Student: How can a binder hold a site where arginines and glutamates sit side by side, amid exposed loop backbone and a proline-rich tail? That is the problem posed by this CoA-binding domain-containing protein from Burkholderiales.

Target sequence: MNERATLQRILERDRVIAVVGLSNRPHRPSYSVSAYMQSRGYRIVPINPKYSNDTAGVLGERCFATLTEAVAALADEGLPIDLVNVFRRPEEVMPVADEAVRIKARSLWLQLGVINYVAAEHAEAAGLDVAMDLCVKVEHARILGATHHQDSPAPRILRP

Starting nanobody: QWQLVESGGGLVQAGGSLRLSCTASGRVMRLNHVGWYRQTAGNEREWVAYISDGGKTKYADSVKGRFTISRDNAKNTVYLQMNSLKPEDTAVYYCAAVFFRWSQGKFVTSSVSWGQGTPVTVSS

A model of the two together, with the target as the first chain:
């Protein structure tokens, strides 16, 4: 848990990030962290019951009420969920960890300030790579470097 | 910043084969949805093939059965295998990273980022 080799394996291997507790408000950490990861080429899958019927989505992505619903919809695209990134209060983490194990995610990442050792150990015992009390944006910038943090803002659409 | 880099173009006899590659610079920029396009002088770019992030593929009618698009996510690379090449396949080939957004209950194209192109010449 939290070893550099583990964090690097997650960031290099995992492509699809389900973000549990992703806010639609741009100044919230869950939004800005997820926007950064999206700018680096990760597929963001917002998980928040508040926004699951929102036709505008979050960060340009369809929002789902649960990880299970997201898995079902992504199966039509041939995509698994690789990484479950959690912006929830510590006491709310265990049900999310259980669902991450059940859907066979590769990794569980409890964000900065989200500490639940029982949930983290449960996920590790089930074979997931786990990070806890770390910001995925900060660790991505630290481990994979700044040469690719530059955003390509929505460029003008070129006509084929 | 990141860029798409095509390679594998060249001169080939009709009936021959080439494999084009498309990769993004750097480890931090992953290829998601990728299309191949081609362009002849004086014409607009023509769509050739597409591969989704999940590996689902589509082809233009003019290349079905002859071209195969594939991906190797470990190498962050998308390939276009071109078999049974014809002189009319002569063009500059571009890979494109295609970005979508959820809007009004569906995904729509939001932007496209292009590579520099790789020339392919098929001689008769």
């Amino acid at each position: 848990m939290n070893e550099r080799a583990t964090l690097q394996r997650i960031l290099e291997r995992d492509r699809v990030i389900a973000v549990v507790g992703l806010s639609n408000r741009p100044h919230r950490p869950s939004y800005s962290v997820s926007a950064y990861m999206q700018s680096r080429g990760y597929r963001i899958v917002p998980i928040n019951p508040k926004y699951s019927n929102d036709t505008a989505g979050v960060l340009g992505e369809r929002c789902f009420a649960t990880l299970t619903e997201a898995v079902a919809a992504l199966a039509d695209e041939g995509l698994p969920i690789d990484l479950v990134n959690v912006f929830r209060r510590p006491e709310e983490v265990m049900p999310v960890a259980d669902e991450a194990v059940r859907i066979k995610a590769r990794s569980l990442w409890l964000q900065l300030g989200v500490i639940n050792y029982v949930a983290a150990e449960h996920a590790e015992a089930a074979g997931l790579d786990v990070a806890m009390d770390l910001c995925v944006k900060v660790e991505h910038a630290r481990i994979l470097g700044a040469t690719h943090h530059q955003d390509s803002p929505a460029p003008r659409i070129l006509r084929p | 910043q990141w860029q798409l880099v095509e390679s594998g173009g060249g001169l080939v006899q009709a009936g021959g084969s080439l494999r084009l590659s498309c990769t993004a610079s750097g480890r931090v920029m992953r290829l998601n949805h990728v299309g191949w396009y081609r362009q002849t002088a004086g014409n607009e770019r023509e769509w050739v093939a597409y591969i989704s992030d999940g590996g689902k593929t589509k082809y233009a009618d003019s290349v079905k059965g002859r071209f195969t698009i594939s991906r190797d996510n470990a190498k962050n690379t998308v390939y276009l295998q071109m078999n049974s090449l014809k002189p009319e396949d002569t063009a500059v080939y571009y890979c494109a990273a295609v970005f979508f957004r959820w809007s009004q209950g569906k995904f729509v194209t939001s932007s496209v980022s292009w590579g520099q192109g790789t020339p392919v010449t098929v001689s008769s």

Tutor: It has to match charges locally and satisfy the polar groups it covers. Every structure and outcome here is a model's prediction, plausible but untested by experiment. Numbering runs sequentially along each chain, without an antibody scheme.

At the start, the binder's CDR1 loop pairs Arg27 with target Glu12, its CDR2 pairs Asp53 with target Arg15, and its CDR3 lies along target Gly60 to Arg62. Each step modifies the running best and is compared with it.

Student: Does G54I strengthen binding to the target?

Tutor: No, predicted binding gets much weaker. Binder Gly54, in CDR2, grazes target Glu77, Gly78 and Leu79, and with isoleucine there is no reliable placement of the nanobody. A branched side chain may crowd that loop or restrict a turn that glycine allows.

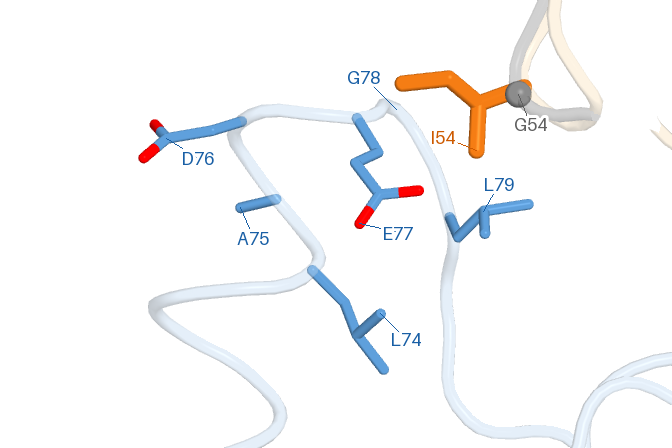
G54I near target Glu77, Gly78 and Leu79, with the old side chain gray, the new one orange and target residues blue. The close-ups each come from a single predicted structure, whose polar contacts are dashed; the text follows the consensus of the predictions, so the two can differ.

Student: How does D53T+G54H+F107Y alter the way the binder recognises the target?

Tutor: Predicted recognition worsens. Threonine removes the charge that binder Asp53 offers target Arg15, histidine adds bulk next door, and tyrosine adds a hydroxyl in CDR3 near target Glu61. The resulting pose is uncertain, and no single mutation can be blamed.

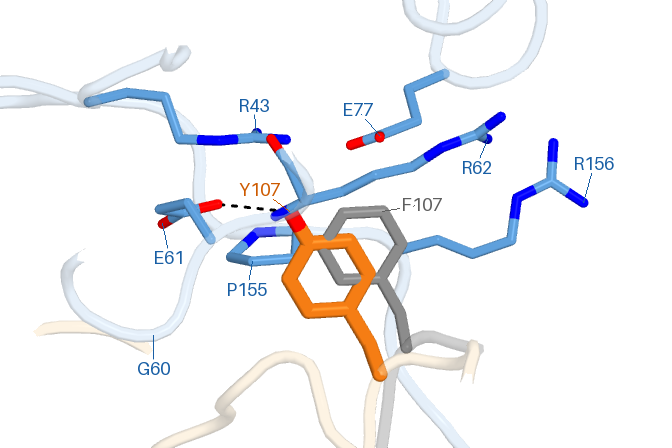
F107Y near target Arg43, Glu61 and Arg62.

Student: Good or bad for binding: W102R?

Tutor: Very bad, by prediction. Binder Trp102, in CDR3, rests against target Glu61 and Arg62 and makes a backbone hydrogen bond with target Gly60. The variant has no convincing pose. Arginine probably cannot replace the broad ring, and may repel target Arg62.

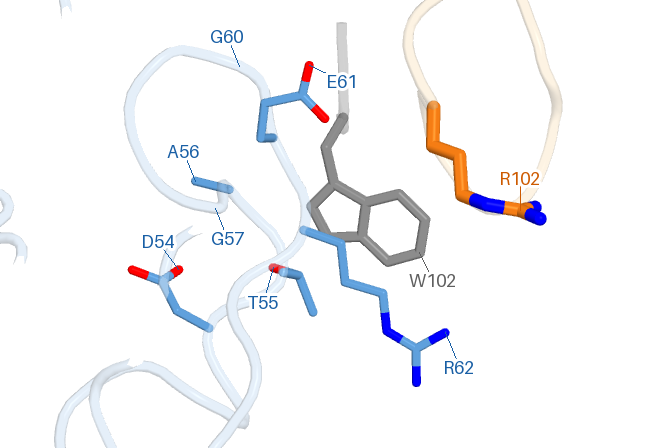
W102R beside target Gly60, Glu61 and Arg62.

Student: Does R101F strengthen binding?

Tutor: No, it is expected to be far weaker. Binder Arg101, in CDR3, leans on target Gly60, while the phenylalanine variant cannot be placed with confidence. A flexible, positive side chain may suit this stretch of backbone better than a rigid, nonpolar ring.

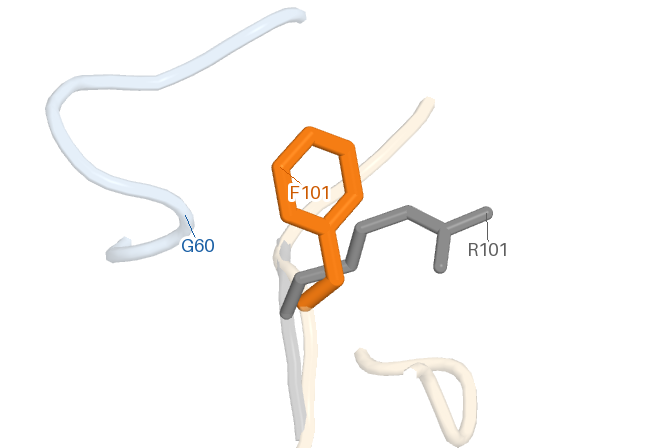
R101F next to target Gly60.

Student: How does F99R alter recognition?

Tutor: Modelled recognition improves, and this becomes the running best. Neither residue at this CDR3 position touches the target consistently, so the effect looks indirect. The pose shifts: binder Arg30 settles against target Glu12, and binder Asp53 switches its salt bridge from target Arg15 to Arg43, though it also nears the like-charged target Glu77.

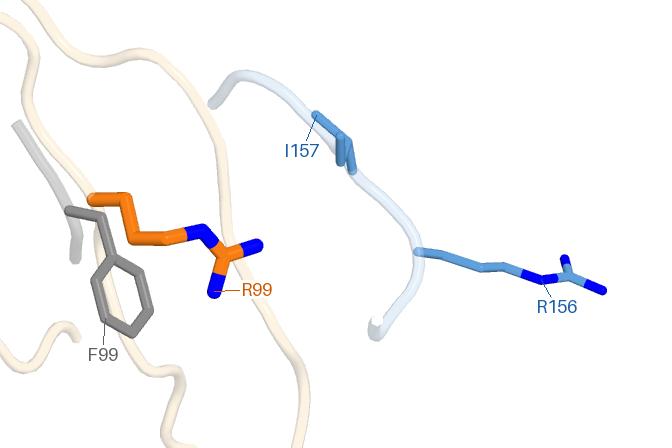
F99R with target Arg156 and Ile157.

Student: Good or bad for binding: M29F+T109P?

Tutor: Neither, as predicted binding stays about level, so the running best stands. Binder Met29, in CDR1, contacts target Arg40, and phenylalanine also reaches target Gly41 and His149. Binder Pro109, in CDR3, brushes target Ala154, where threonine has no lasting contact. The extra contact brings no net gain.

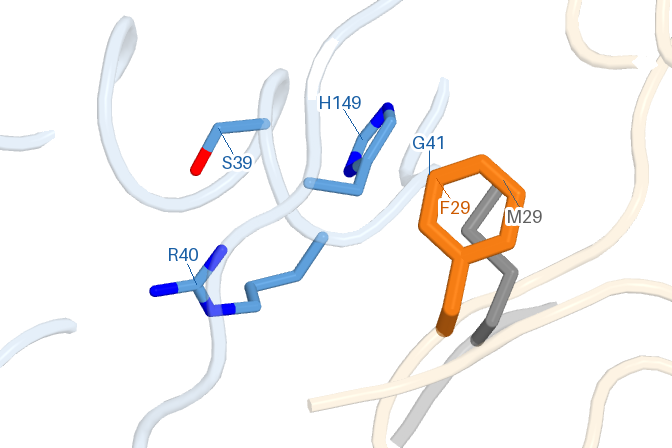
M29F among target Arg40, Gly41 and His149.

Student: Does M29F alone strengthen binding?

Tutor: No, computed binding gets weaker. The ring only skims target Ser39, Arg40 and Gly41, giving up methionine's closer fit against Arg40. Comparison with the previous step suggests that T109P offsets this cost.

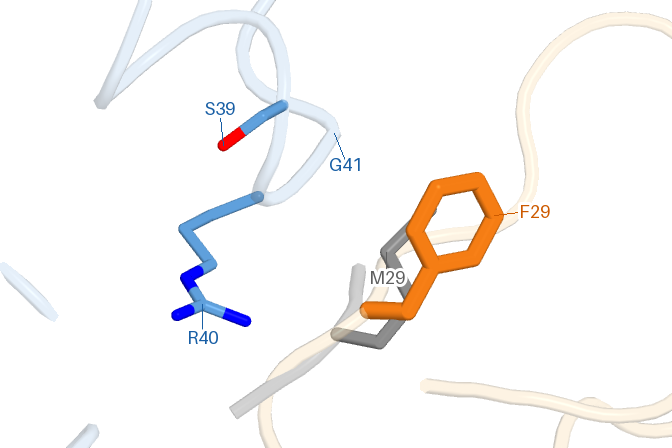
M29F beside target Ser39, Arg40 and Gly41.

Student: What does R27H+V112A do to recognition?

Tutor: Recognition is predicted to worsen. In CDR1, the salt bridge from binder Arg27 to target Glu12 goes, and the shorter, mostly neutral histidine just grazes target Leu144. In CDR3, binder Ala112 gains backbone hydrogen bonding to target Ser152. The lost charge pair may outweigh that, but the mutations are not separated.

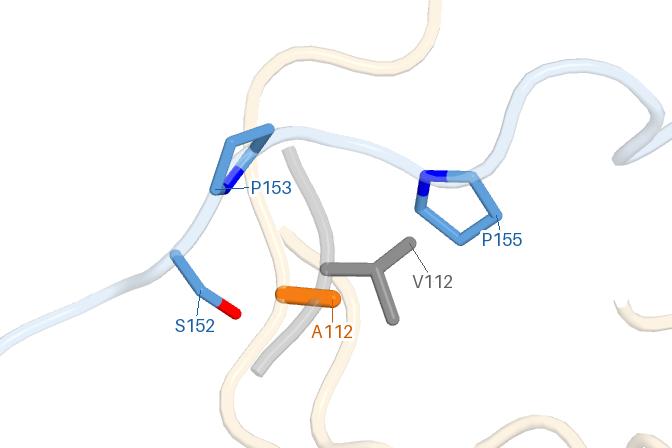
V112A near target Ser152, Pro153 and Pro155.

Student: Is F100S good or bad for binding?

Tutor: Very bad, in the model. Binder Phe100 only brushes target Gly60, and serine makes no stable contact, so direct contacts explain little. The ring may support CDR3's shape: without it the pose moves, and binder Val28 and Met29 leave target Leu144 and Arg40.

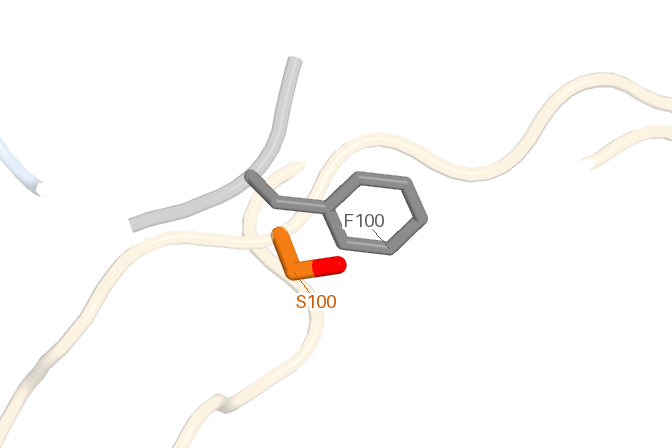
F100S, with no target residue close enough to draw.

Student: Does R30N strengthen binding?

Tutor: No, predicted binding falls sharply. Binder Arg30, in CDR1, hydrogen-bonds to the backbone of target Leu11 and Glu12, lies across target Gly41 and Tyr42, and pairs its backbone with target Arg40. Asparagine merely touches target Arg15 in a shifted pose. It is probably too short to span this surface.

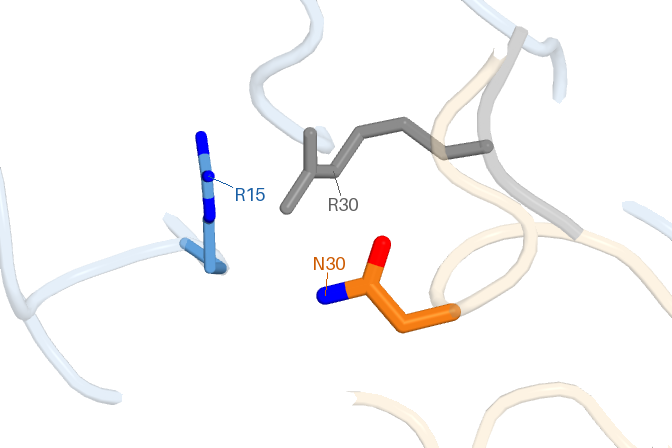
R30N near target Arg15.

Student: How does S110D+S113V change recognition?

Tutor: Computed recognition worsens greatly. Neither CDR3 position holds a target contact before or after, so the cause is unclear. The added charge or branching might reshape the loop. The nanobody shifts, and its Val28 and Met29 again lose target Leu144 and Arg40.

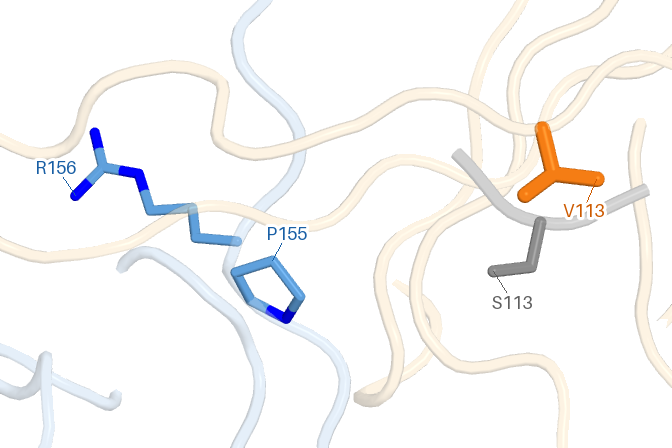
S113V with target Pro155 and Arg156.

Student: Good or bad for binding: G26A?

Tutor: Bad, by prediction. Neither residue engages the target directly, yet the pose moves and nearby binder Val28, Met29 and Arg30 all lose contacts. Glycine may permit a backbone shape that positions CDR1.

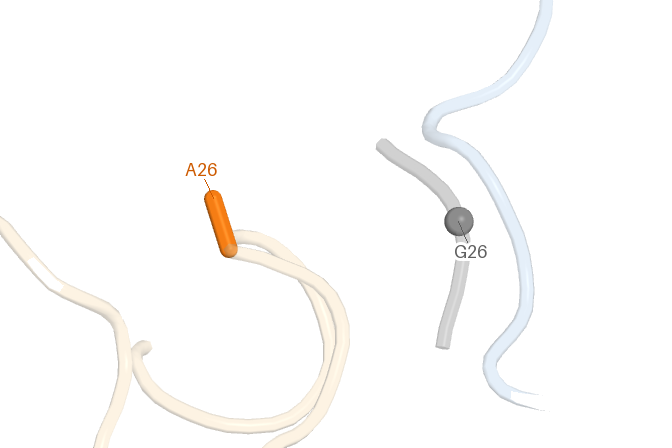
G26A, with no target residue within drawing range.

Student: Does R30K+W102Q strengthen binding?

Tutor: No, modelled binding is far weaker, and no dependable pose emerges. Lysine keeps binder Arg30's charge but lacks the forked group suited to bonding the target's backbone. Glutamine lacks the ring that binder Trp102 lays on target Glu61 and Arg62. Either loss could be responsible.

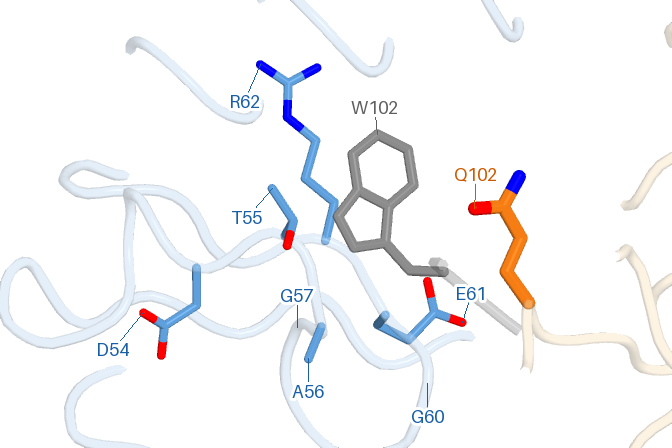
W102Q near target Thr55, Gly60, Glu61 and Arg62.

Student: How does M29F+D53G+F107Y alter recognition?

Tutor: Predicted recognition improves, and all three join F99R in the running best. Binder Phe107 simply rests on target Glu61, whereas tyrosine hydrogen-bonds to it and to the backbone of target Arg62. Binder Gly53 gives up the salt bridge to target Arg43 but removes a negative charge near target Glu77. Binder Phe29 covers target Arg40 and Gly41.

The hydroxyl and reduced repulsion are plausible contributors, but neither is isolated. M29F and F107Y both appear in poorer variants, so context matters.

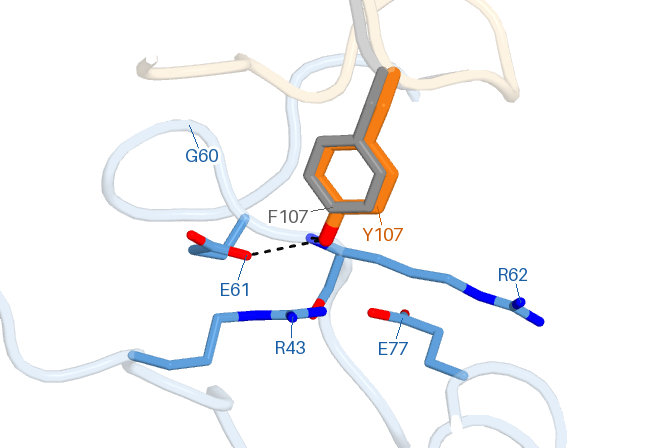
F107Y among target Arg43, Glu61 and Arg62.

Student: Good or bad for binding: F29Y?

Tutor: Bad, in the prediction. Both rings sit on target Arg40 and Gly41, but binder Val28 loses target Leu144. The hydroxyl gains no hydrogen bond to the target here and may nudge CDR1 aside.

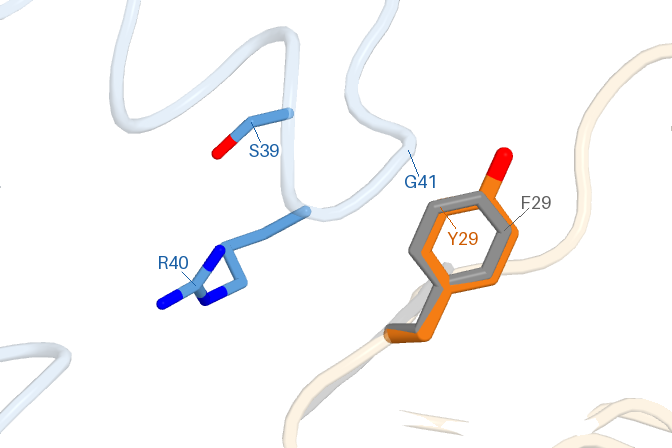
F29Y beside target Ser39, Arg40 and Gly41.

Student: Does F29V+R99L+R101Q strengthen binding?

Tutor: No, expected binding is much weaker, with no trustworthy pose. In the running best, binder Arg99 now hydrogen-bonds to target Gln38, which leucine's side chain cannot do. Valine offers less surface to target Arg40 and Gly41, and glutamine removes a charge near target Gly60. Their individual shares are unknown.

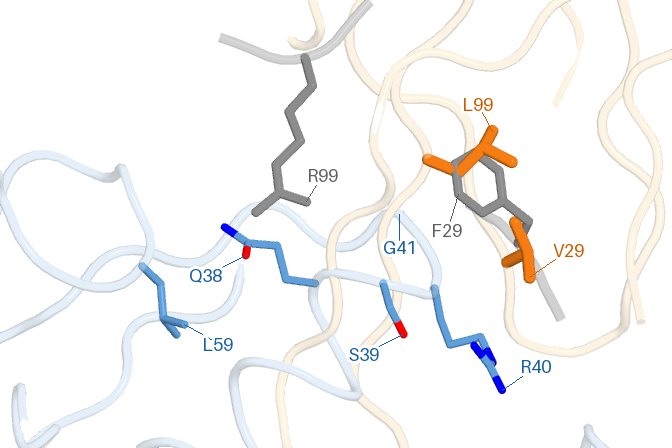
R99L and F29V near target Gln38, Arg40 and Gly41.

Student: How does R101K+T109P affect recognition?

Tutor: Modelled recognition improves, and both enter the running best. Binder Pro109 nestles against Leu158 and Pro160 in the target's tail, a nonpolar match that threonine does not make. Binder Lys101 keeps arginine's charge and light touch on target Gly60. The contacts point to proline, as does the earlier M29F comparison, though lysine may contribute.

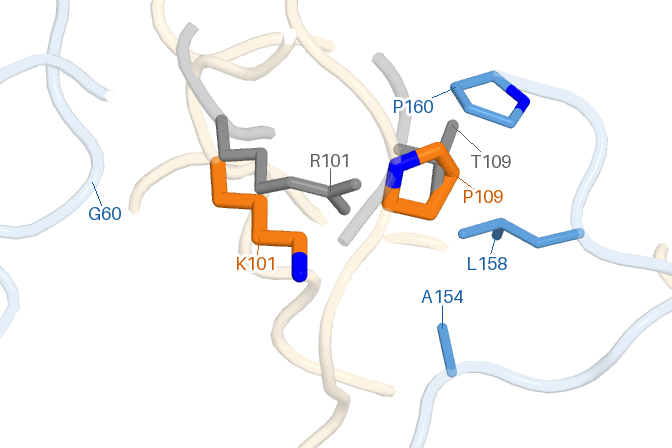
T109P and R101K with target Gly60, Leu158 and Pro160.

Student: Good or bad for binding: Y107W?

Tutor: Very bad, by prediction. Binder Tyr107 hydrogen-bonds to target Arg43, Glu61 and the Arg62 backbone. Tryptophan still lies on target Glu61 and Arg62 but loses those bonds, and the pose shifts, pulling binder Phe29 off its contacts. Ring surface apparently cannot replace a well-placed hydroxyl.

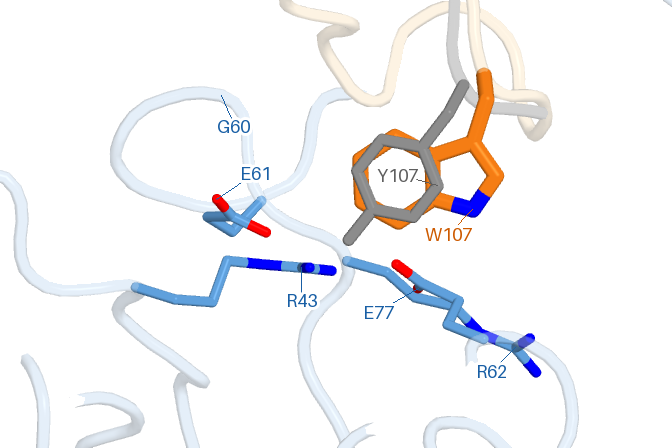
Y107W near target Arg43, Glu61 and Arg62.

Student: Which design ranks highest overall?

Tutor: The one carrying M29F+D53G+F99R+R101K+F107Y+T109P. It is predicted to bind far better than the start, with a confidently modelled interface.

Its sequence: QWQLVESGGGLVQAGGSLRLSCTASGRVFRLNHVGWYRQTAGNEREWVAYISGGGKTKYADSVKGRFTISRDNAKNTVYLQMNSLKPEDTAVYYCAAVRFKWSQGKYVPSSVSWGQGTPVTVSS

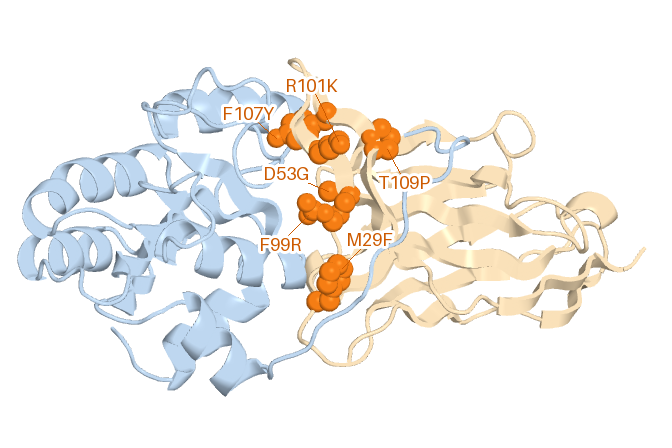
The whole final complex, with the target pale blue, the binder pale orange and side chains that differ from the start as orange spheres.

Student: So what does this target want from a binder?

Tutor: The predictions favor aromatic rings against target Glu61 and Arg62: binder Trp102 for breadth and Tyr107 for hydrogen bonding. In CDR1, they favor Arg27 facing target Glu12 and Arg30 across target Gly41 and Tyr42, with binder Phe29 acceptable only alongside other mutations. The target's tail takes nonpolar contact from binder Pro109 and Phe100, and backbone bonds from binder Ser110 and Val112.

Elsewhere on the binder, they favor arginine at 99, a flexible positive side chain at 101, and glycine at 26 and 54, with Gly53 working in combination. They disfavor adding bulk at 26 or 54, shortening Arg30, removing the rings at 100 or 102, and placing tyrosine at 29 or tryptophan at 107.